# Interface edits to a minibinder against a Sutterellaceae DUF4143 protein

The binder covered a largely hydrophobic surface of a DUF4143 domain-containing protein from Sutterellaceae. Leucines and isoleucines from strands, helices and loops made up much of this site, interspersed with basic residues. The 79-residue minibinder met it mainly through its first two helices and their connecting loop.

Target sequence: MKRWLTVAERTGLIYLLPPFDGRIGRQLVKSPKIYLIDTGLLAHLLRIDSPQTMAEHPLAEKFFETFVVTEILKSWVHNGRTPDFCFFKESRGMEIALLIRSGGKYFPVAVTTKQHPLPADSKWSLKLARLGVKTGPAAVISTAPGAYAVAPDVVVQNVWSI

Starting binder: DDDRDRRILAILLFAIADFFSDRRDLEDEDDRELLIEVFRQTRDAVEAGLSPEEIFRIIRRILGDDDFDEILREAYRRQ

Computed backbone of the complex, before any changes:
Amino acid sequence: MKRWLTVAERTGLIYLLPPFDGRIGRQLVKSPKIYLIDTGLLAHLLRIDSPQTMAEHPLAEKFFETFVVTEILKSWVHNGRTPDFCFFKESRGMEIALLIRSGGKYFPVAVTTKQHPLPADSKWSLKLARLGVKTGPAAVISTAPGAYAVAPDVVVQNVWSI
Amino acid sequence: DDDRDRRILAILLFAIADFFSDRRDLEDEDDRELLIEVFRQTRDAVEAGLSPEEIFRIIRRILGDDDFDEILREAYRRQ
């Protein structure tokens, strides 16, 4: 286990999400992403006290991504599971907020503030498959009121279902 | 006013995270501890009711003038 992951778990203040490190013949971002685990602090500073004020906020996307990633992390830790998470980002191109590694596969989790993600919002699934990454079922975590399939093996889910 | 200053503080926190991701080495224990200290002191200051200006001074003391000024300029650019 890397030392910075251990420190983040001890303090409960930050989470360091490592990049995907597979060799796929693309230029990938190599530095970790940093998430503030205390999303209550962020919501307070941003005056986000309802779904309406979040939808109107200029920082809604950064906050929502932070919220989704940290809530998934908290869910793993609360259930006694060790997170095996990374993100996928090309130097210029495709980004997927979270990849959950399990059973030799990566389970992609995209994040969007859209209320009705469309098939175009899941194009990354075809690109990821073409790059040779072994994937399982994927999710688009959003503000949609319910769950539905947006593409083969890609399901839109409401943030509150996670 | 207060809402604008709070918004700048939130943007600053995101910009600090980006600065450490892009410009520092998070494999370095000192850099990790510095990042943790910034967020801890900010949380404590907000809970204590300090103003954004007081919190900016705390963060500046932790990061040093040059790094803080660079990050603050980026935060204002993002607003």

All structures and changes in binding were computed, and none was checked by experiment. Each mutant was made from and compared with the incumbent, the best design up to that point.

## Glu27Gly and Arg43Thr

Binder loop residue Glu27 grazed target Lys2 and Trp4, while Arg43, in helix 2, lay against target Leu13. After Glu27Gly and Arg43Thr, the binder was predicted to hold on far more loosely than the incumbent. No reliable bound arrangement emerged, so contacts could not explain the loss.

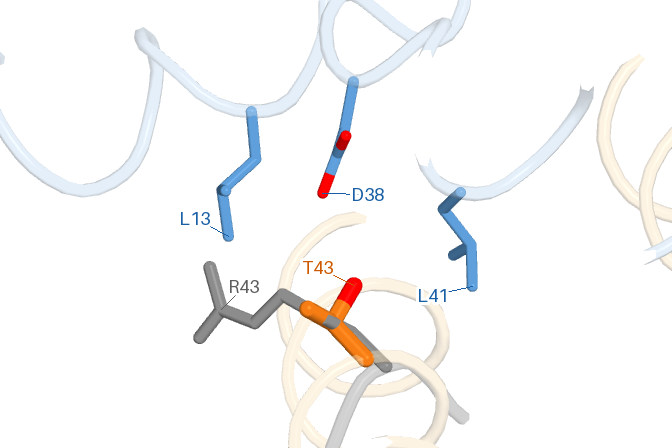
Arg43Thr near target Leu13, Asp38 and Leu41, with the old side chain gray, the new one orange and target residues blue. Only one of the repeated predictions is pictured each time, with dashes for its possible hydrogen bonds; the text follows the consensus of the predictions, so the two can differ.

## Asp18Trp and Asp22Ser

In binder helix 1, Asp18 formed a salt bridge with target Lys62, whereas Asp22 had no lasting partner. The modelled grip of the Asp18Trp and Asp22Ser mutant loosened sharply. Neither new residue engaged the target, and binder Ser21 lost its hydrogen bond to the backbone of target Pro32. Besides removing a charge pair, the bulky tryptophan may have unsettled its neighbours.

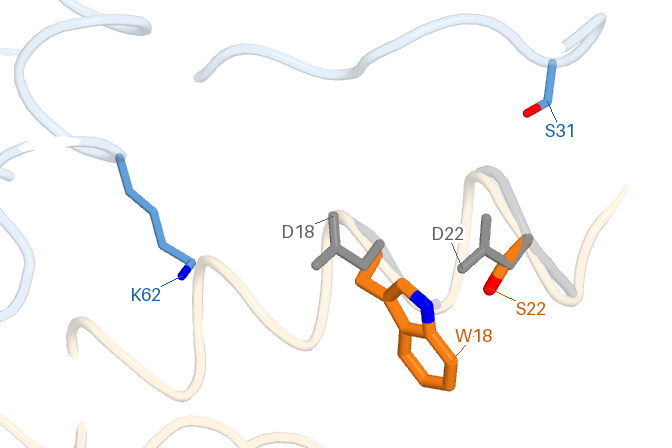
Asp18Trp and Asp22Ser with target Ser31 and Lys62.

## Asp2Glu and Ile11Ala

Also in helix 1, Asp2 made no persistent contact and Ile11 rested on target Leu59. Asp2Glu with Ile11Ala gave a tighter predicted binder, which became the incumbent. Ala11 still met Leu59, and binder Phe14 now reached target Phe63, suggesting that a smaller residue let the helix settle more snugly.

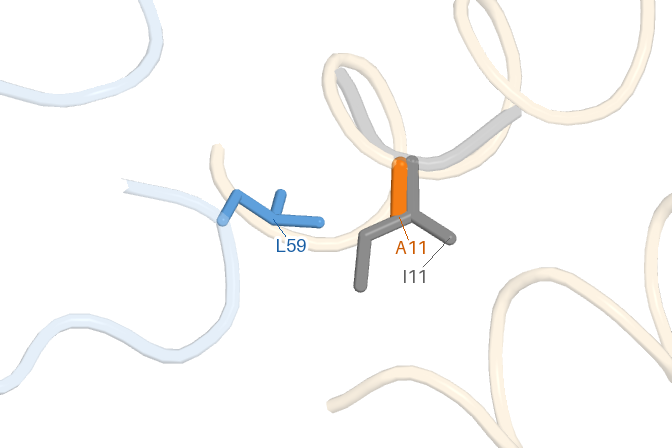
Ile11Ala beside target Leu59.

## Phe14Thr and Ser21Leu

Binder Phe14 sat among target Leu42, Leu59, Lys62 and Phe63, while Ser21 hydrogen-bonded to target Ser31 and Pro32. With Phe14Thr and Ser21Leu installed, the mutant was predicted to be a far inferior binder. It could not be placed reliably on the target. Losing either the large hydrophobic ring or the serine hydroxyl could have been responsible.

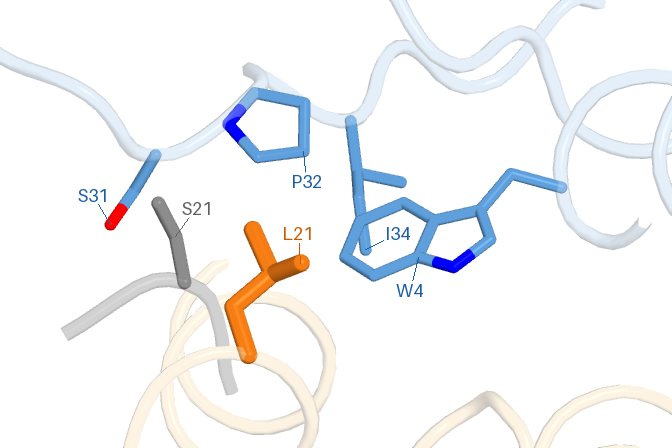
Ser21Leu among target Trp4, Ser31, Pro32 and Ile34.

## Arg32Leu and Glu47Lys

In binder helix 2, Arg32 touched target Val7 and lay near the like charge of target Arg3; Glu47 had no stable contact. Arg32Leu and Glu47Lys were evaluated together, the predicted effect was favorable, and both were kept. Leu32 only brushed target Arg3, Val7 and Leu16, and Lys47 stayed unengaged, but binder Glu29 gained a salt bridge to Arg3. Removing the nearby positive charge probably eased this pairing.

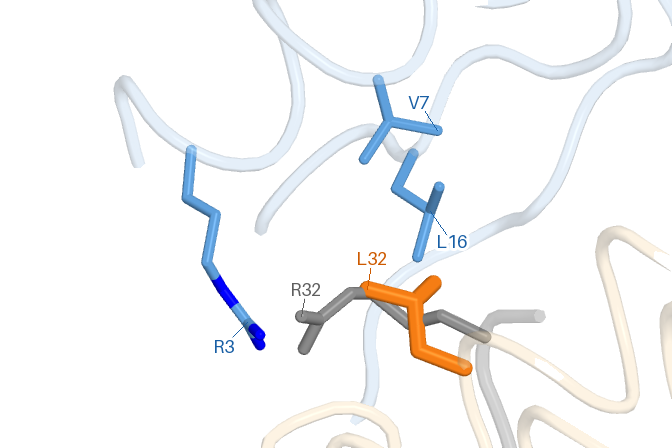
Arg32Leu with target Arg3, Val7 and Leu16.

## Glu29Gln and Gln79Val

Glu29, in helix 2, held that salt bridge, and the binder's terminal Gln79 skimmed target Pro58. Modelling Glu29Gln with Gln79Val suggested essentially unchanged binding, so the incumbent stayed. Gln29 hydrogen-bonded to target Arg3, while Val79 lightly touched target Pro58 and Leu59. The charge at position 29 appeared dispensable.

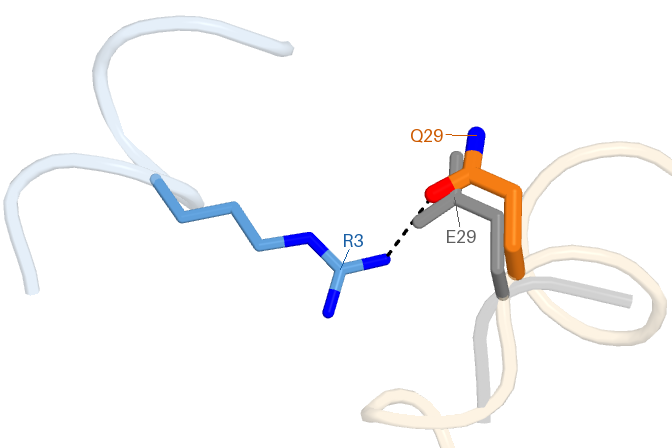
Glu29Gln beside target Arg3.

## Leu26Met and Arg78Leu

Binder loop residue Leu26 contacted target Pro32 and Ile34, and its backbone hydrogen-bonded to target Arg3. Arg78, in helix 4, lay near the similarly charged target Lys62. After Leu26Met and Arg78Leu, the binder was predicted to hold on more tightly and became the incumbent. Met26 kept the old contacts and added target Trp4 and Leu16, while Leu78 leaned on Lys62. Binder Arg43 gained target Leu41, although Ala11 left target Leu59. Methionine's longer reach and relief of charge repulsion may both have helped.

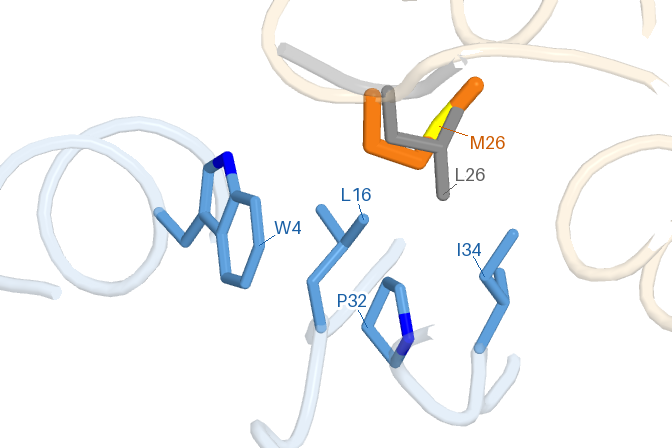
Leu26Met among target Trp4, Leu16, Pro32 and Ile34.

## Ala17Met and Leu78Arg

Ala17, in binder helix 1, faced target Ile34, and Leu78 rested on target Lys62. With Ala17Met and the reversion Leu78Arg, the computed grip loosened. Met17 additionally reached target Tyr35 and Leu36, but polar bonds to target Ser31 and Arg3 were lost, and Arg78 again approached Lys62. Crowding, renewed repulsion or both probably outweighed the extra contact.

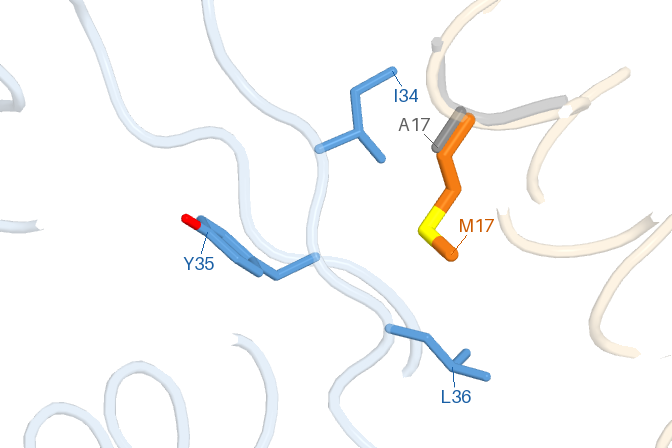
Ala17Met with target Ile34, Tyr35 and Leu36.

## Leu32Pro and Phe39His

In binder helix 2, Leu32 now touched target Leu16, and Phe39 covered target Ile14 and Leu36. Leu32Pro with Phe39His produced a much looser predicted binder. Pro32 shifted to target Trp4, His39 retained only Leu36, and binder Met26 lost target Leu16. Proline may have distorted the helix, and polar histidine likely suited the hydrophobic strands poorly.

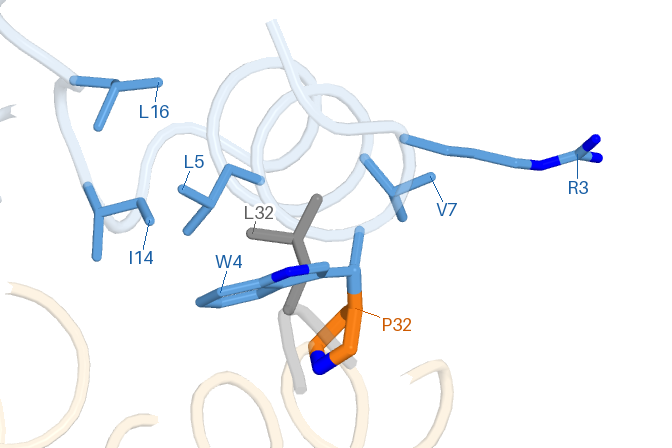
Leu32Pro near target Arg3, Trp4, Val7 and Leu16.

## Gln41Glu and Gln79Leu

Gln41, in binder helix 2, had no regular partner, and Gln79 grazed target Pro58 and Leu59. With Gln41Glu and Gln79Leu installed, predicted binding was about equivalent, and neither was kept. Glu41 remained unengaged, while Leu79 and Ala11 both met target Leu59. Extra contact at the chain end seemed to count for little.

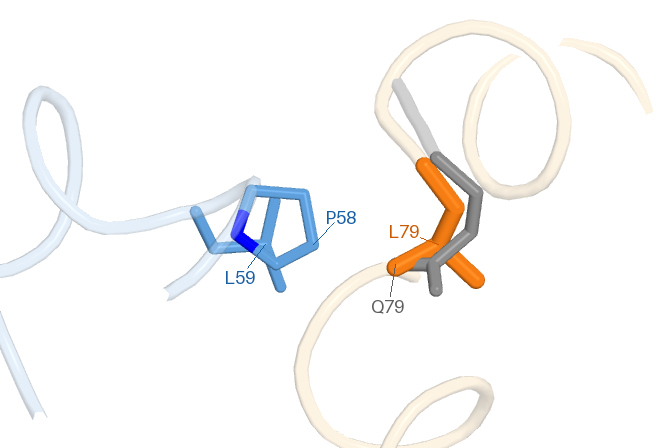
Gln79Leu beside target Pro58 and Leu59.

## Glu29Pro and Gln79Leu

Binder Glu29 paired with target Arg3, and Gln79 lay loosely against target Pro58 and Leu59. Glu29Pro was evaluated alongside Gln79Leu, and the prediction was neutral, leaving the incumbent in place. Leu79 again met Leu59, while Arg3 lost both this salt bridge and its bond to the backbone of binder Met26. Neither interaction therefore seemed essential.

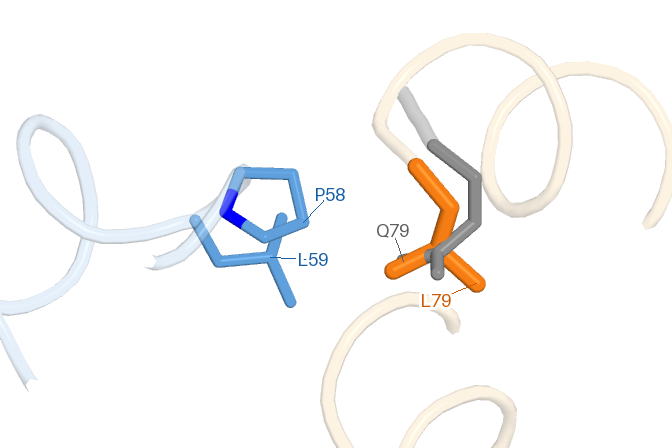
Gln79Leu with target Pro58 and Leu59.

## Phe14Met and Phe39Met

Binder Phe14 contacted target Leu42, Leu59, Lys62 and Phe63, and Phe39 contacted target Ile14 and Leu36. Modelling Phe14Met with Phe39Met suggested far poorer binding. Met14 missed Phe63, and Met39 exchanged Ile14 for target Leu13. Despite some new hydrophobic contacts elsewhere, flexible chains apparently could not replace both flat rings.

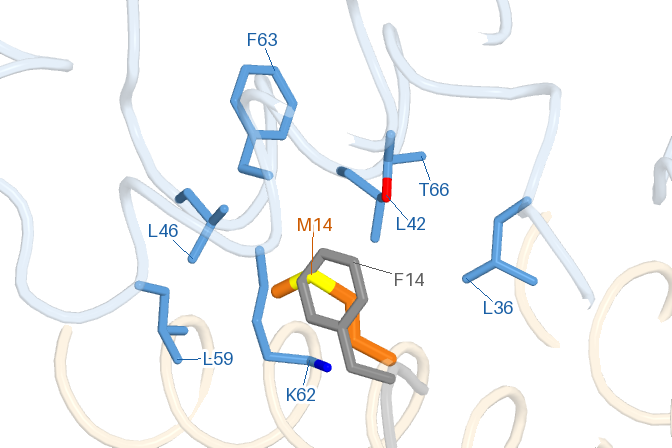
Phe14Met among target Leu42, Leu59, Lys62 and Phe63.

## Ala17Thr and Glu27Gly

Binder Ala17 touched target Ile34, and Glu27 by now formed a salt bridge with target Arg3. After Ala17Thr and Glu27Gly, the binder was expected to hold on more loosely than the incumbent. Thr17 kept Ile34, but Gly27 had no lasting contact, and binder Ser21 and Met26 lost hydrogen bonds. Glycine may have slackened the loop, or the branched threonine may have crowded the interface.

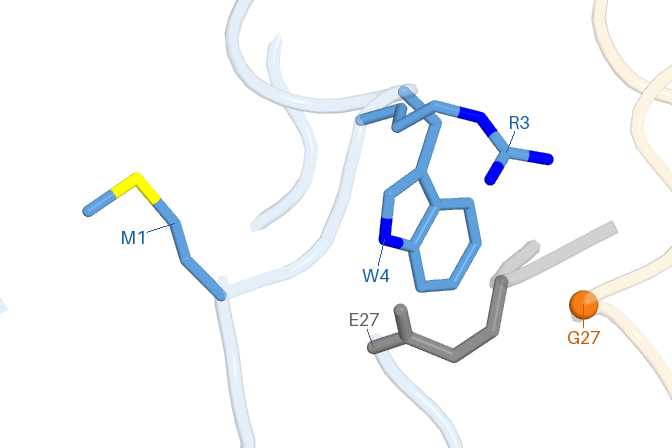
Glu27Gly near target Met1, Arg3 and Trp4.

## Phe14Tyr and Arg43Asn

Binder Phe14 occupied its pocket, and Arg43 spanned target Leu13 and Leu41. The predicted grip of the Phe14Tyr and Arg43Asn mutant loosened. Tyr14 retained only target Leu42 and Lys62, Asn43 retained only Leu13, and binder Asp18 and Glu29 lost their salt bridges. Asparagine was perhaps too short to replace arginine's long aliphatic stem.

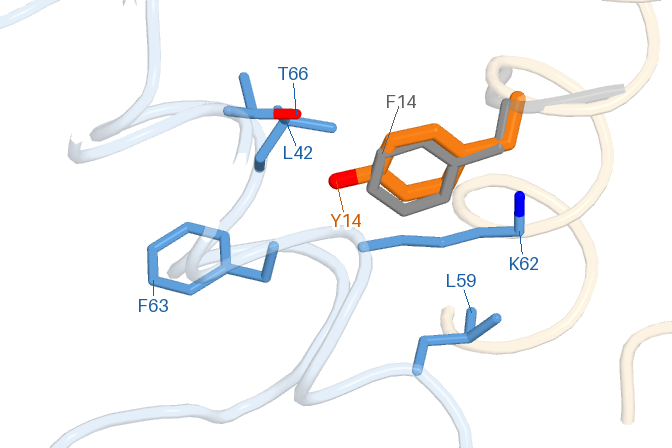
Phe14Tyr with target Leu42, Leu59, Lys62 and Phe63.

## Arg6Lys and Phe14Tyr

In binder helix 1, Arg6 lay against target Leu45 and the like-charged Arg47, while Phe14 sat between target Leu42, Leu59, Lys62 and Phe63. With Arg6Lys and Phe14Tyr installed, the mutant was a roughly equivalent binder in the prediction and was not adopted. Lys6 only brushed target His44 and Leu45. Tyr14 kept Leu42, Leu59 and Lys62 and hydrogen-bonded to the Phe63 backbone, though binder Asp18 again lost its salt bridge. Tyrosine thus seemed tolerable, implicating Arg43Asn in the preceding loss, unless Lys6 compensated here.

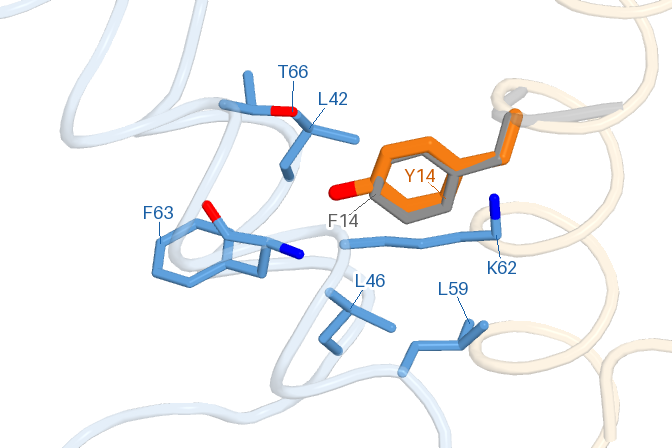
Phe14Tyr among target Leu42, Leu46, Leu59, Lys62, Phe63 and Thr66.

## The resulting design and the target's preferences

The best design combined Asp2Glu, Ile11Ala, Leu26Met, Arg32Leu, Glu47Lys and Arg78Leu, and was predicted to bind far better than the start, with a confidently modelled interface.

Final binder: DEDRDRRILAALLFAIADFFSDRRDMEDEDDLELLIEVFRQTRDAVKAGLSPEEIFRIIRRILGDDDFDEILREAYRLQ

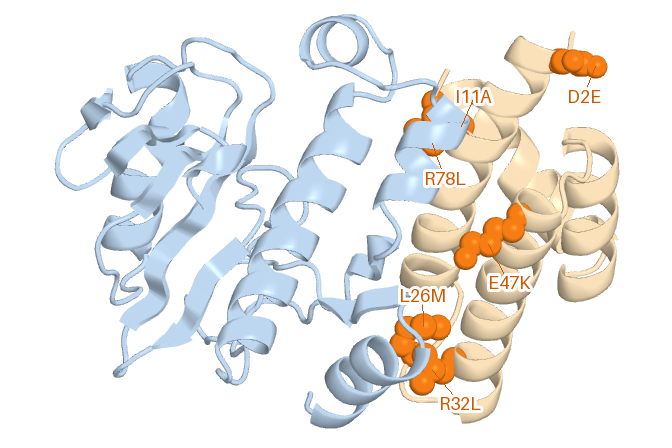
The final complex, with the target pale blue, the binder pale orange and side chains that differ from the start as orange spheres.

Because edits came in pairs, preferences at single positions remained inferences. The predictions favored aromatic rings at binder positions 14 and 39, the first beside target Leu42 and Phe63 and the second over target Ile14 and Leu36. Around these, they favored small residues at binder positions 11 and 17, a hydrogen-bonding serine at 21, a long hydrophobic chain at 26, glutamate at 27 and a long side chain at 43. Positions 29, 41 and 79 tolerated the substitutions tried.

The predictions argued against positive charge at binder positions 32 and 78, where it faced target Arg3 and Lys62 and where leucine fared better. They also disfavored mutants that added bulk at 17 or 18, placed glycine at 27 or proline at 32, or gave up the hydrophobic rings.